Target, the probable chorismate pyruvate-lyase of Azoarcus sp.: MQHPASGESWLARPPRTAERRLRPWLTDPASLTARIRMRCGMFGVRVLRQSAGALTPDERRLLGLRAGERALLREVLLIADGRPVVFARSVLAQREQRGGWLRLWRGIGSRPLGAALFSDPRIRRQPLACARIGAADARYHLARRALAGAATLPPALWARRSVFRLHGRSLLVSEFFLPAILGLPDDPL

Starting binder, a nanobody numbered sequentially along its chain: QLQLVESGGGLVQAGGSMRLSCAASRNIINFLTGWHRQAPGKQRELVAKIRDGYTSYADSVKGRFTISRDNTKNTVYLQMNSLKVEDTAVYYCAAADFLNRRVYWGQGTQVTVSS

Folding the sequences together gives this model.
Amino acid sequence: MQHPASGESWLARPPRTAERRLRPWLTDPASLTARIRMRCGMFGVRVLRQSAGALTPDERRLLGLRAGERALLREVLLIADGRPVVFARSVLAQREQRGGWLRLWRGIGSRPLGAALFSDPRIRRQPLACARIGAADARYHLARRALAGAATLPPALWARRSVFRLHGRSLLVSEFFLPAILGLPDDPL
Amino acid sequence: QLQLVESGGGLVQAGGSMRLSCAASRNIINFLTGWHRQAPGKQRELVAKIRDGYTSYADSVKGRFTISRDNTKNTVYLQMNSLKVEDTAVYYCAAADFLNRRVYWGQGTQVTVSS
Repeated sequence: MQHPASGESWLARPPRTAERRLRPWLTDPASLTARIRMRCGMFGVRVLRQSAGALTPDERRLLGLRAGERALLREVLLIADGRPVVFARSVLAQREQRGGWLRLWRGIGSRPLGAALFSDPRIRRQPLACARIGAADARYHLARRALAGAATLPPALWARRSVFRLHGRSLLVSEFFLPAILGLPDDPL
Repeated sequence: QLQLVESGGGLVQAGGSMRLSCAASRNIINFLTGWHRQAPGKQRELVAKIRDGYTSYADSVKGRFTISRDNTKNTVYLQMNSLKVEDTAVYYCAAADFLNRRVYWGQGTQVTVSS
């Protein structure tokens, strides 16, 4: 009996079929933003969306939310030396929009979210998981449209996600690696 | 080009503290900067680096050393606490230019930790 293939199957570790050069990006528990900043001269965040919206089924399941529950969504491109290298999507469910998370959400502006998340010792990160995200997933198309033809996407993107906890409340961050990430030079120091 | 001048090294007792400074000859806002060290008979190794407030440390110094940078003074600092004899080395300031992929090095400053 065969299991149906799913681009929403999140794994604790990338399979051997994942691109070798991408594996460190998928598994490094440190700040993704910091890792990128050490490998480029100019770094920027292009905010694509920060508004209420619908969740994907896997996001809903991970956060324990019912169908129809809404969330605040933040979608950005991380830009290294003029090239988009990551499409990132953050989810703050309506029930979590209180206290520190709401203050962070309202105040983040165009700053990289990772800087705030890794600078606050009260914030705990749950383990990373990764997945291969193909054209059947709405997030693949969000990434493709965000690029607006600047790069041709492969049939699927590798992504990672983790939940950050603050005072028992959760923020979900998902990061979809774009082809240009593999073009970043080695850390020179 | 870019010149880097280290200061603050010297002799210190184990368990003590010391602060190294690295003055750059011009604006370093767009550089990745940091410190390497080389102990006698050993290879040069990364100690710490900093870019736009983001830091990274060698495992051997985490929790004891703190790197910081003041862009208005074009200066990189390394605060070294809880020093061990194993920290004895020449400490080199480094700066990497992403435009030309060049790494600039200081002349080094000796740090000696006595037991």

All structures and binding outcomes here are computed predictions, not measurements.

## Mutant 1

Problem. The starting nanobody is the first working design. How does it respond to T33V in CDR1, R51L in CDR2 and L99R in CDR3?

Solution. It ranks about the same, so none is kept. Binder Arg51 hydrogen-bonds to the backbone of target Arg37, Cys40 and Gly41, but sits near Arg37's positive charge. Leucine instead packs against target Ala34 and Met38, plausibly an even trade. Binder Val33 and Arg99 only graze the target.

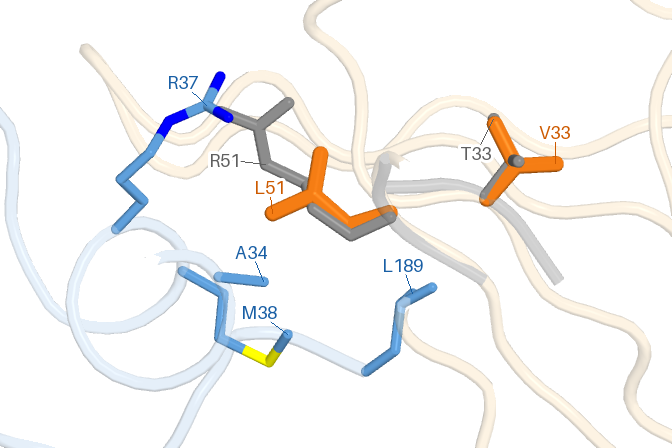
R51L and T33V near target Ala34, Arg37, Met38 and Leu189, with the old binder overlaid on the new pose, old side chains gray, new ones orange and target residues blue. Throughout, dashed lines are the polar contacts of just the one model drawn; only those that persist from model to model count as bonds in the text.

## Mutant 2

Problem. What follows from replacing two aromatic residues, through Y54V in CDR2 and F98M in CDR3?

Solution. Predicted affinity increases, and both enter the working design. Binder Tyr54 lies against target Thr33, Ala34, Arg37 and Ala115, whereas valine settles on Ala34 and Met38, a hydrophobic patch on a helix. Binder Met98 retains phenylalanine's contacts with target Arg39, Cys40 and Pro188, giving up Met38 and Gly41. Slimmer nonpolar side chains may fit more easily, but neither mutation can be credited alone.

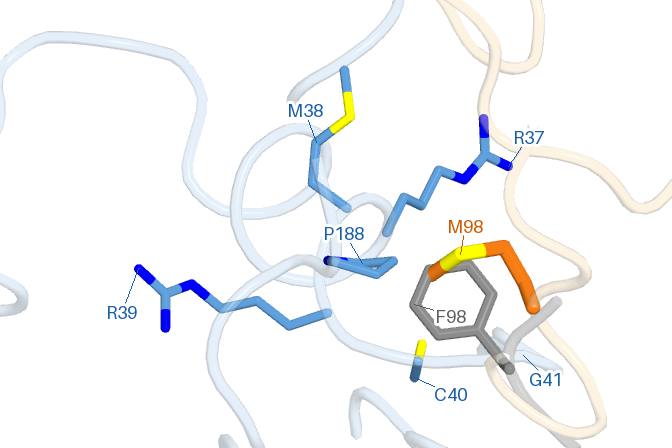
F98M beside target Arg37 to Gly41 and Pro188.

## Mutant 3

Problem. R101K preserves a positive charge in CDR3. How does it fare?

Solution. The mutant ranks far worse, and arginine stays. Binder Arg101 rests on target Pro185 and Pro188 and hydrogen-bonds to the Asp186 backbone. Lysine only brushes target Asp81 and Pro185. Arginine's reach and broad hydrogen-bonding group therefore seem to matter more here than charge alone.

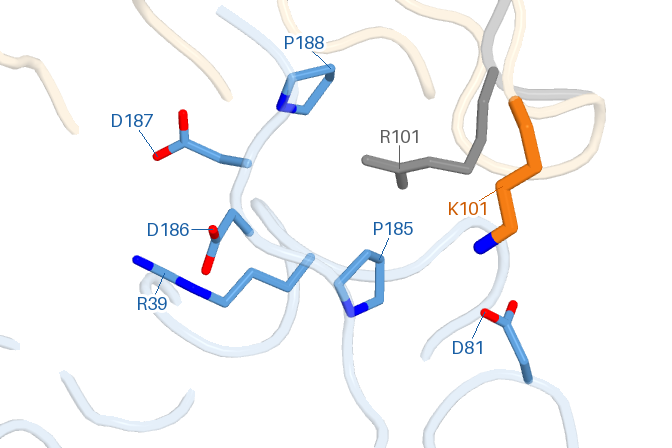
R101K with target Asp81 and Pro185 to Pro188.

## Mutant 4

Problem. What happens when V54Y and M98F restore the aromatic rings, accompanied by T33V?

Solution. The ranking is essentially unchanged, and the working design stands. Binder Tyr54 regains target Thr33 and Arg37, and binder Phe98 regains target Met38 and Gly41. Meanwhile, binder Leu32 loses target Met38, and binder Arg51 loses a backbone hydrogen bond. These exchanges may cancel, so the rings are not a liability in every combination.

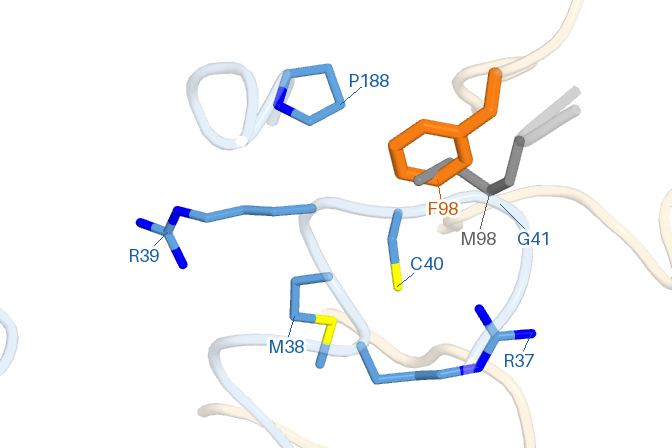
M98F beside target Arg37 to Gly41 and Pro188.

## Mutant 5

Problem. What does T33V do by itself?

Solution. It probably ranks worse and is left out. Threonine and valine both make only glancing contact with target Leu189. Neighbouring binder Leu32 loses target Met38, although binder Lys49 gains packing against target Asp187. Exchanging a hydroxyl for a methyl may subtly reposition CDR1.

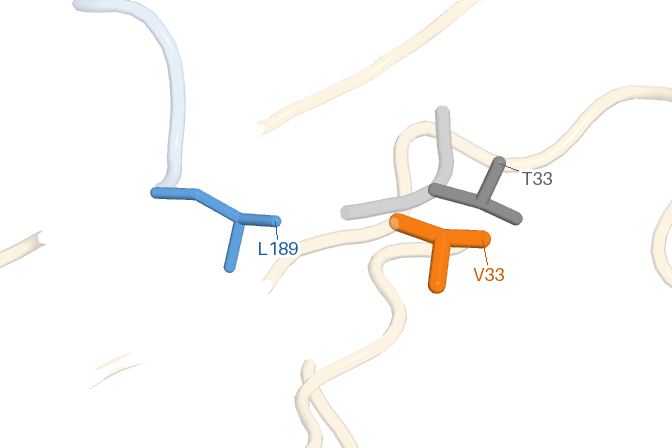
T33V near target Leu189.

## Mutant 6

Problem. How does a larger side chain, introduced by T33Y, affect the same position?

Solution. The modelled interface deteriorates sharply, so threonine remains. Tyrosine hardly reaches target Leu189 either, and the losses lie elsewhere. Binder framework residue His36 loses its packing and backbone hydrogen bond with target Leu189, and binder Leu32 leaves target Met38. The ring may displace these residues, outweighing a new hydrogen bond from binder Asn30 to target Arg37.

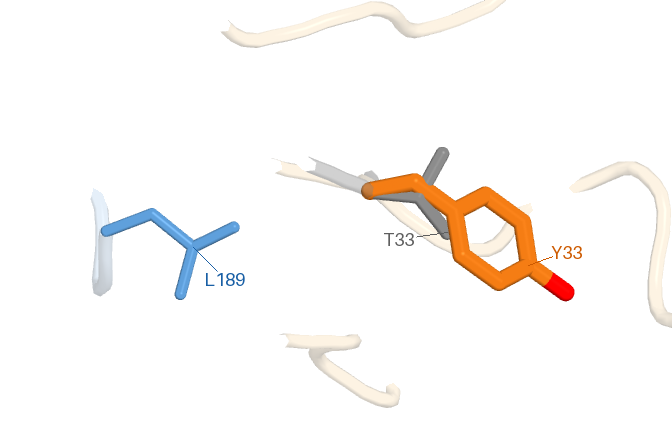
T33Y near target Leu189, with the old binder overlaid on the new pose.

## Mutant 7

Problem. R51K shortens a positive side chain in CDR2. What is the effect?

Solution. The mutant is predicted to bind better and becomes the working design. Lysine keeps the hydrogen bonds to the backbone of target Cys40 and Gly41, drops the one to Arg37, and packs against Gly41. Binder Asn30 and Met98 also reach that glycine, while binder Asp52 packs against target Arg37. The smaller charged group may let the surrounding loops settle closer.

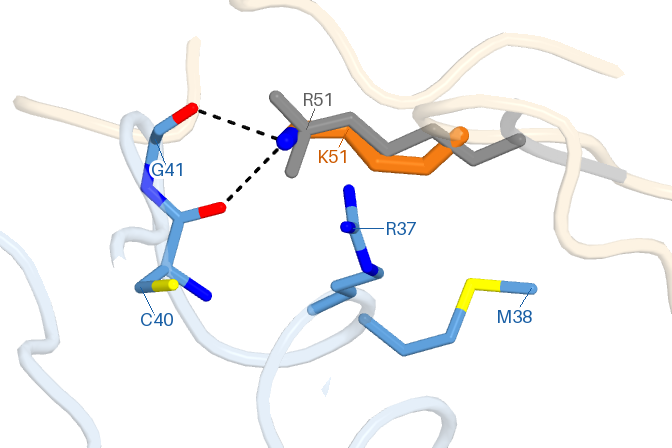
R51K with target Arg37, Met38, Cys40 and Gly41.

## Mutant 8

Problem. V103L adds one carbon to a CDR3 side chain. Does the ranking move?

Solution. Yes, the mutant ranks better, and leucine is carried forward. Both side chains merely skim target Pro188 and Leu189, so the contacts do not explain the gain.

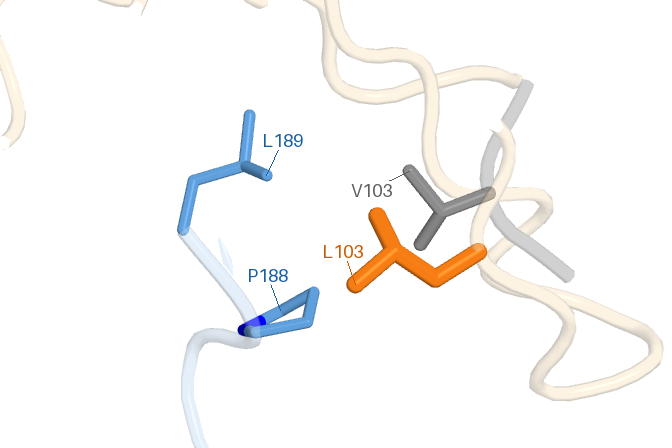
V103L near target Pro188 and Leu189.

## Mutant 9

Problem. What does A96W, a large increase in size within CDR3, do?

Solution. Predicted affinity decreases greatly, and alanine is retained. Tryptophan touches target Pro188 just as alanine does, finding no new partner. Despite some added CDR2 contacts, binder Leu32 loses target Pro188 and binder Ala94 loses target Leu189. The ring probably crowds the space that receives the target's C-terminal tail.

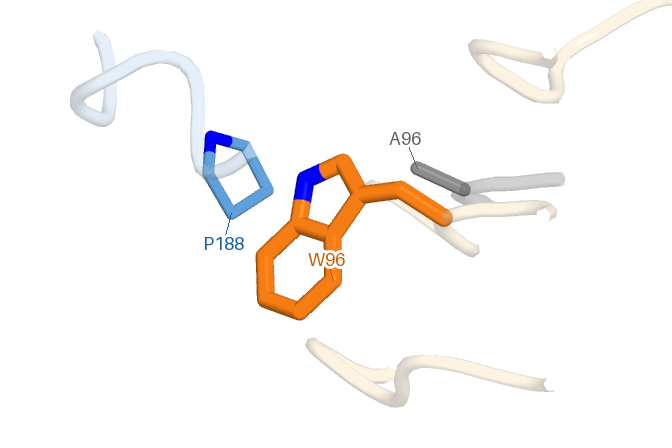
A96W beside target Pro188.

## Mutant 10

Problem. K51L, G53E and S56D together make CDR2 more negative. How does the mutant compare?

Solution. The modelled interface improves slightly, and all three join the working design. Binder Leu51 exchanges lysine's backbone hydrogen bonds for packing against target Ala34, Arg37 and Met38. Binder Glu53 reaches target Phe118, where glycine has no lasting contact. Binder Asp56 forms a salt bridge with target Arg35, replacing serine's faint touch on Met38. A nonpolar residue with acidic neighbours plausibly suits this arginine-rich helix, though the individual contributions are unresolved.

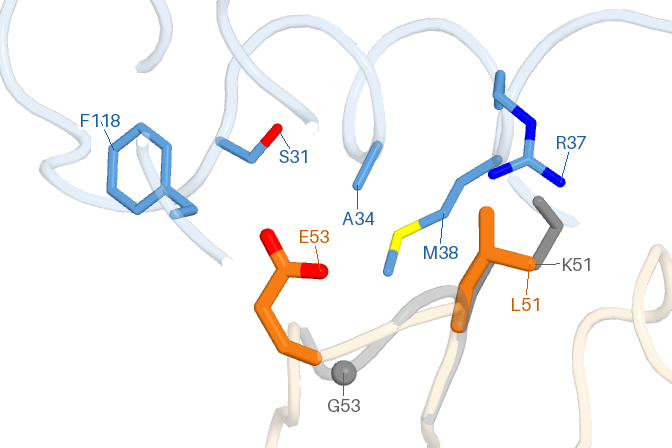
K51L and G53E with target Ala34, Arg37, Met38 and Phe118, the old binder overlaid on the new pose.

## Mutant 11

Problem. E53Y exchanges a CDR2 acid for an aromatic ring. What results?

Solution. Predicted affinity holds about level, and glutamate stays. The side chain's contact moves from target Phe118 to neighbouring Ser119. Glutamate makes no salt bridge here, which may explain why its charge is dispensable.

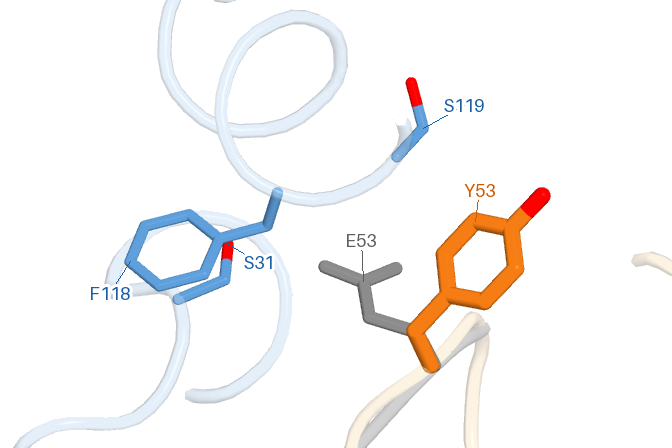
E53Y with target Ser31, Phe118 and Ser119.

## Mutant 12

Problem. How does CDR2 respond to L51W?

Solution. The mutant ranks far worse and is set aside. Binder Leu51 fits against target Ala34, Arg37 and Met38, but with tryptophan the binder cannot be placed reliably. The ring may be too bulky for this helix face, although there are no trustworthy new contacts to confirm it.

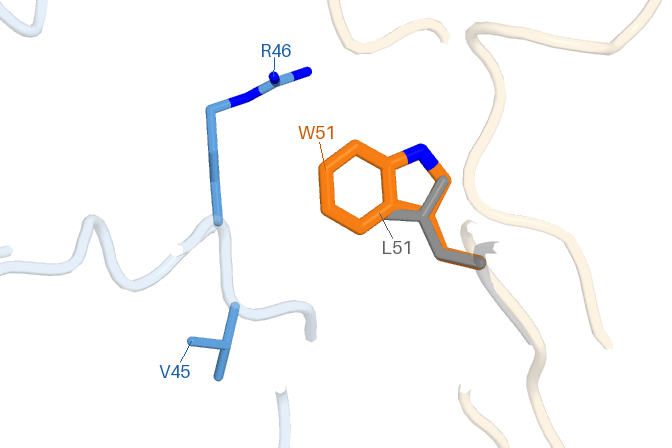
L51W with target Val45 and Arg46, the old binder overlaid on the new pose.

## Mutant 13

Problem. What comes of the adjacent CDR2 mutations L51N and D52Y?

Solution. This mutant is predicted to bind much worse, and neither is adopted. The pair removes leucine's nonpolar surface from the target helix and aspartate's salt bridge with target Arg37. Either loss could be responsible, and the new pose is too uncertain to interpret.

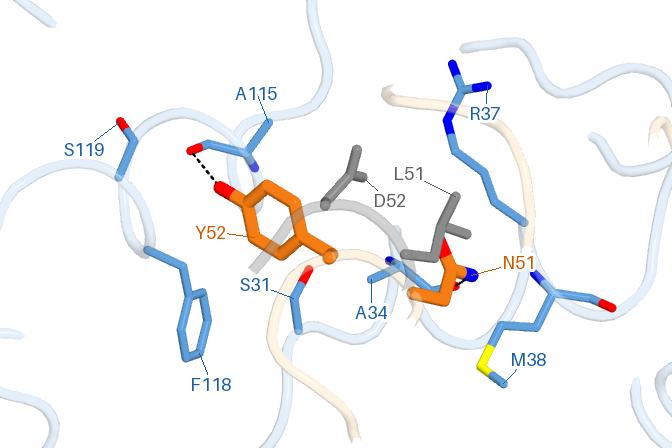
L51N and D52Y with target Ala34, Arg37, Met38 and Phe118.

## Mutant 14

Problem. How does L32I in CDR1 combine with D52S and V54Y in CDR2?

Solution. Predicted affinity decreases steeply, leaving the working design as it is. Binder Ile32 keeps target Met38, Asp187 and Leu189 but misses Pro188. Binder Ser52 offers target Arg37 a hydrogen bond in place of a salt bridge, and binder Tyr54 adds contact with target Arg35. Losing the charge pair is a plausible cause, but the three effects cannot be separated.

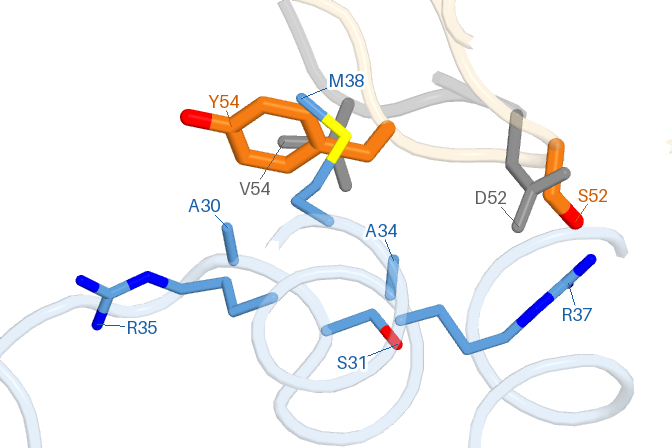
V54Y and D52S with target Ala30, Ala34, Arg35, Arg37 and Met38.

## Mutant 15

Problem. M98R puts a positive charge in CDR3. How does it rank?

Solution. It ranks about equally, so methionine remains. Methionine packs against target Arg39, Cys40 and Pro188, while arginine hydrogen-bonds to the backbone of target Arg37 and Cys40. Binder Arg101 also recovers its hydrogen bond to target Asp186. Lost packing and repulsion from target Arg37 may offset these gains.

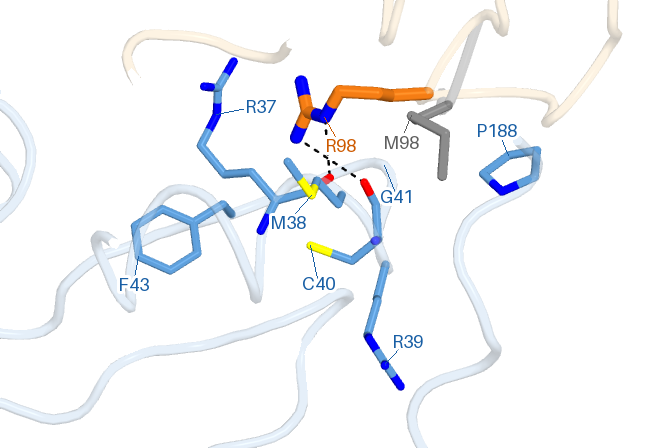
M98R with target Arg37 to Gly41, Phe43 and Pro188.

## Mutant 16

Problem. What if the arginine goes one position later, as L99R?

Solution. The modelled interface deteriorates severely, and leucine is kept. In the working design, binder Leu99 lies against target Met42, whereas arginine finds no stable partner. Binder Asn30 also loses its hydrogen bond to target Arg37. In the starting design Leu99 has no steady contact to lose, which may be why mutant 1 tolerates this mutation.

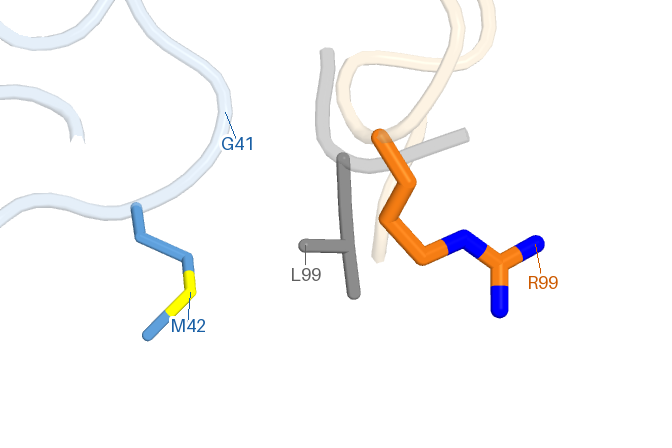
L99R near target Gly41 and Met42.

## Mutant 17

Problem. D52W replaces a small CDR2 acid with a large ring. What is the outcome?

Solution. The mutant ranks far worse, and aspartate stays. Tryptophan spreads over target Ser31, Thr33, Ala34, Gly114, Ala115 and Phe118, but the salt bridge to Arg37 disappears. The binder shifts, and its Leu32 loses target Asp187 and Pro188. Broad new packing apparently cannot repay the loss of the charge pair and the previous pose.

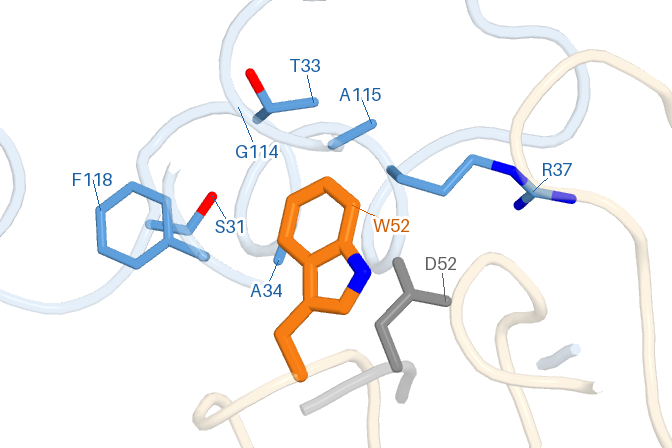
D52W with target Ser31, Thr33, Ala34, Arg37, Ala115 and Phe118.

## Mutant 18

Problem. What do M98R and L99R do together in CDR3?

Solution. Predicted affinity barely changes, and the pair is not adopted. Binder Arg99 gives up target Met42 and only grazes Gly41, while binder Arg98 again hydrogen-bonds to the backbone of target Arg37 and Cys40. Those bonds may secure the loop so that it depends less on leucine. The single mutants' outcomes do not simply add.

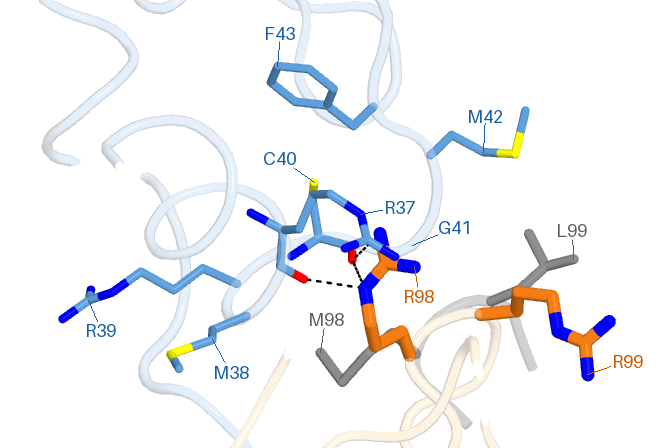
M98R and L99R beside target Arg37 to Phe43.

## Mutant 19

Problem. D56E lengthens a CDR2 acid by one carbon. How does it fare?

Solution. It is predicted to bind worse, so aspartate is retained. Glutamate preserves the salt bridge with target Arg35 and packs against it, but also approaches negatively charged target Asp187. Binder Leu51 loses target Ala34 as well. The shorter acid seems to reach its partner with less repulsion.

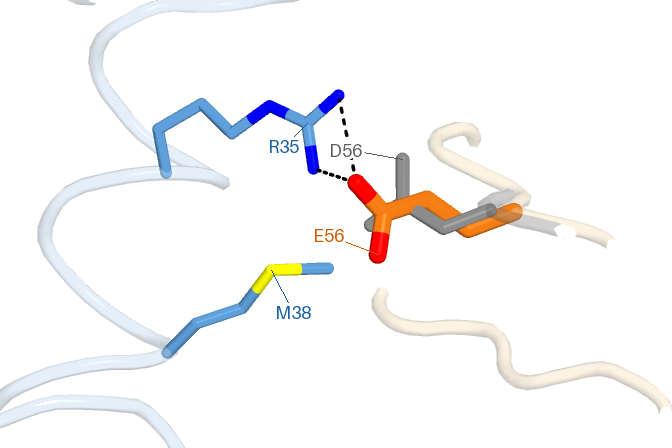
D56E with target Arg35 and Met38.

## The resulting design

The best design overall is mutant 10: QLQLVESGGGLVQAGGSMRLSCAASRNIINFLTGWHRQAPGKQRELVAKILDEVTDYADSVKGRFTISRDNTKNTVYLQMNSLKVEDTAVYYCAAADMLNRRLYWGQGTQVTVSS

It carries R51L, G53E, Y54V, S56D, F98M and V103L, ranks far better than the starting nanobody, and has a confidently predicted interface.

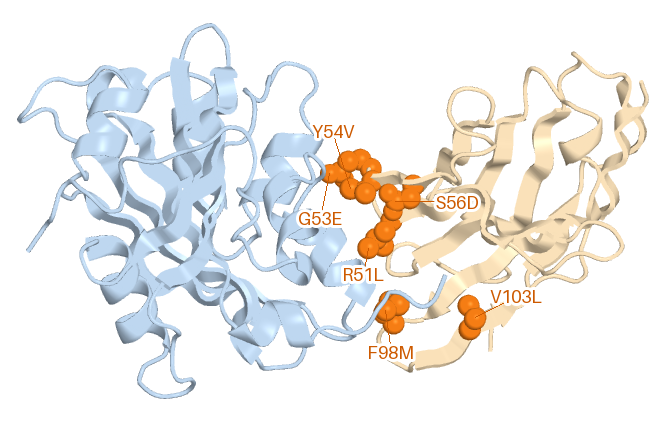
The whole final complex, with the target pale blue, the binder pale orange and side chains that differ from the start as orange spheres.

## What this target wants

At the target helix, the predictions favor moderately sized nonpolar side chains flanked by short acids. Binder Leu51 and Val54 cover target Ala34 and Met38, while binder Asp52 and Asp56 pair with target Arg37 and Arg35, respectively. Lysine also serves at binder position 51, through backbone hydrogen bonds, and position 53 accepts glutamate or tyrosine.

The target's tail, Asp187 to Leu189, is held in the model by binder Leu32, His36, Leu46 and a small Ala96, with a salt bridge from binder Lys49. Along target Arg37 to Met42, binder Asn30 supplies a hydrogen bond and binder Met98 and Leu99 supply packing. Arginine is tolerated at binder position 98, but in this design it is tolerated at 99 only alongside Arg98. The predictions also favor binder Leu103 over valine and Arg101 over lysine, though neither makes a steady contact in the final complex.

They disfavor tryptophan at binder positions 51, 52 and 96, tyrosine and probably valine in place of binder Thr33, and a longer acid at 56. Every mutant lacking binder Asp52 ranks far worse, which makes its salt bridge a priority to preserve.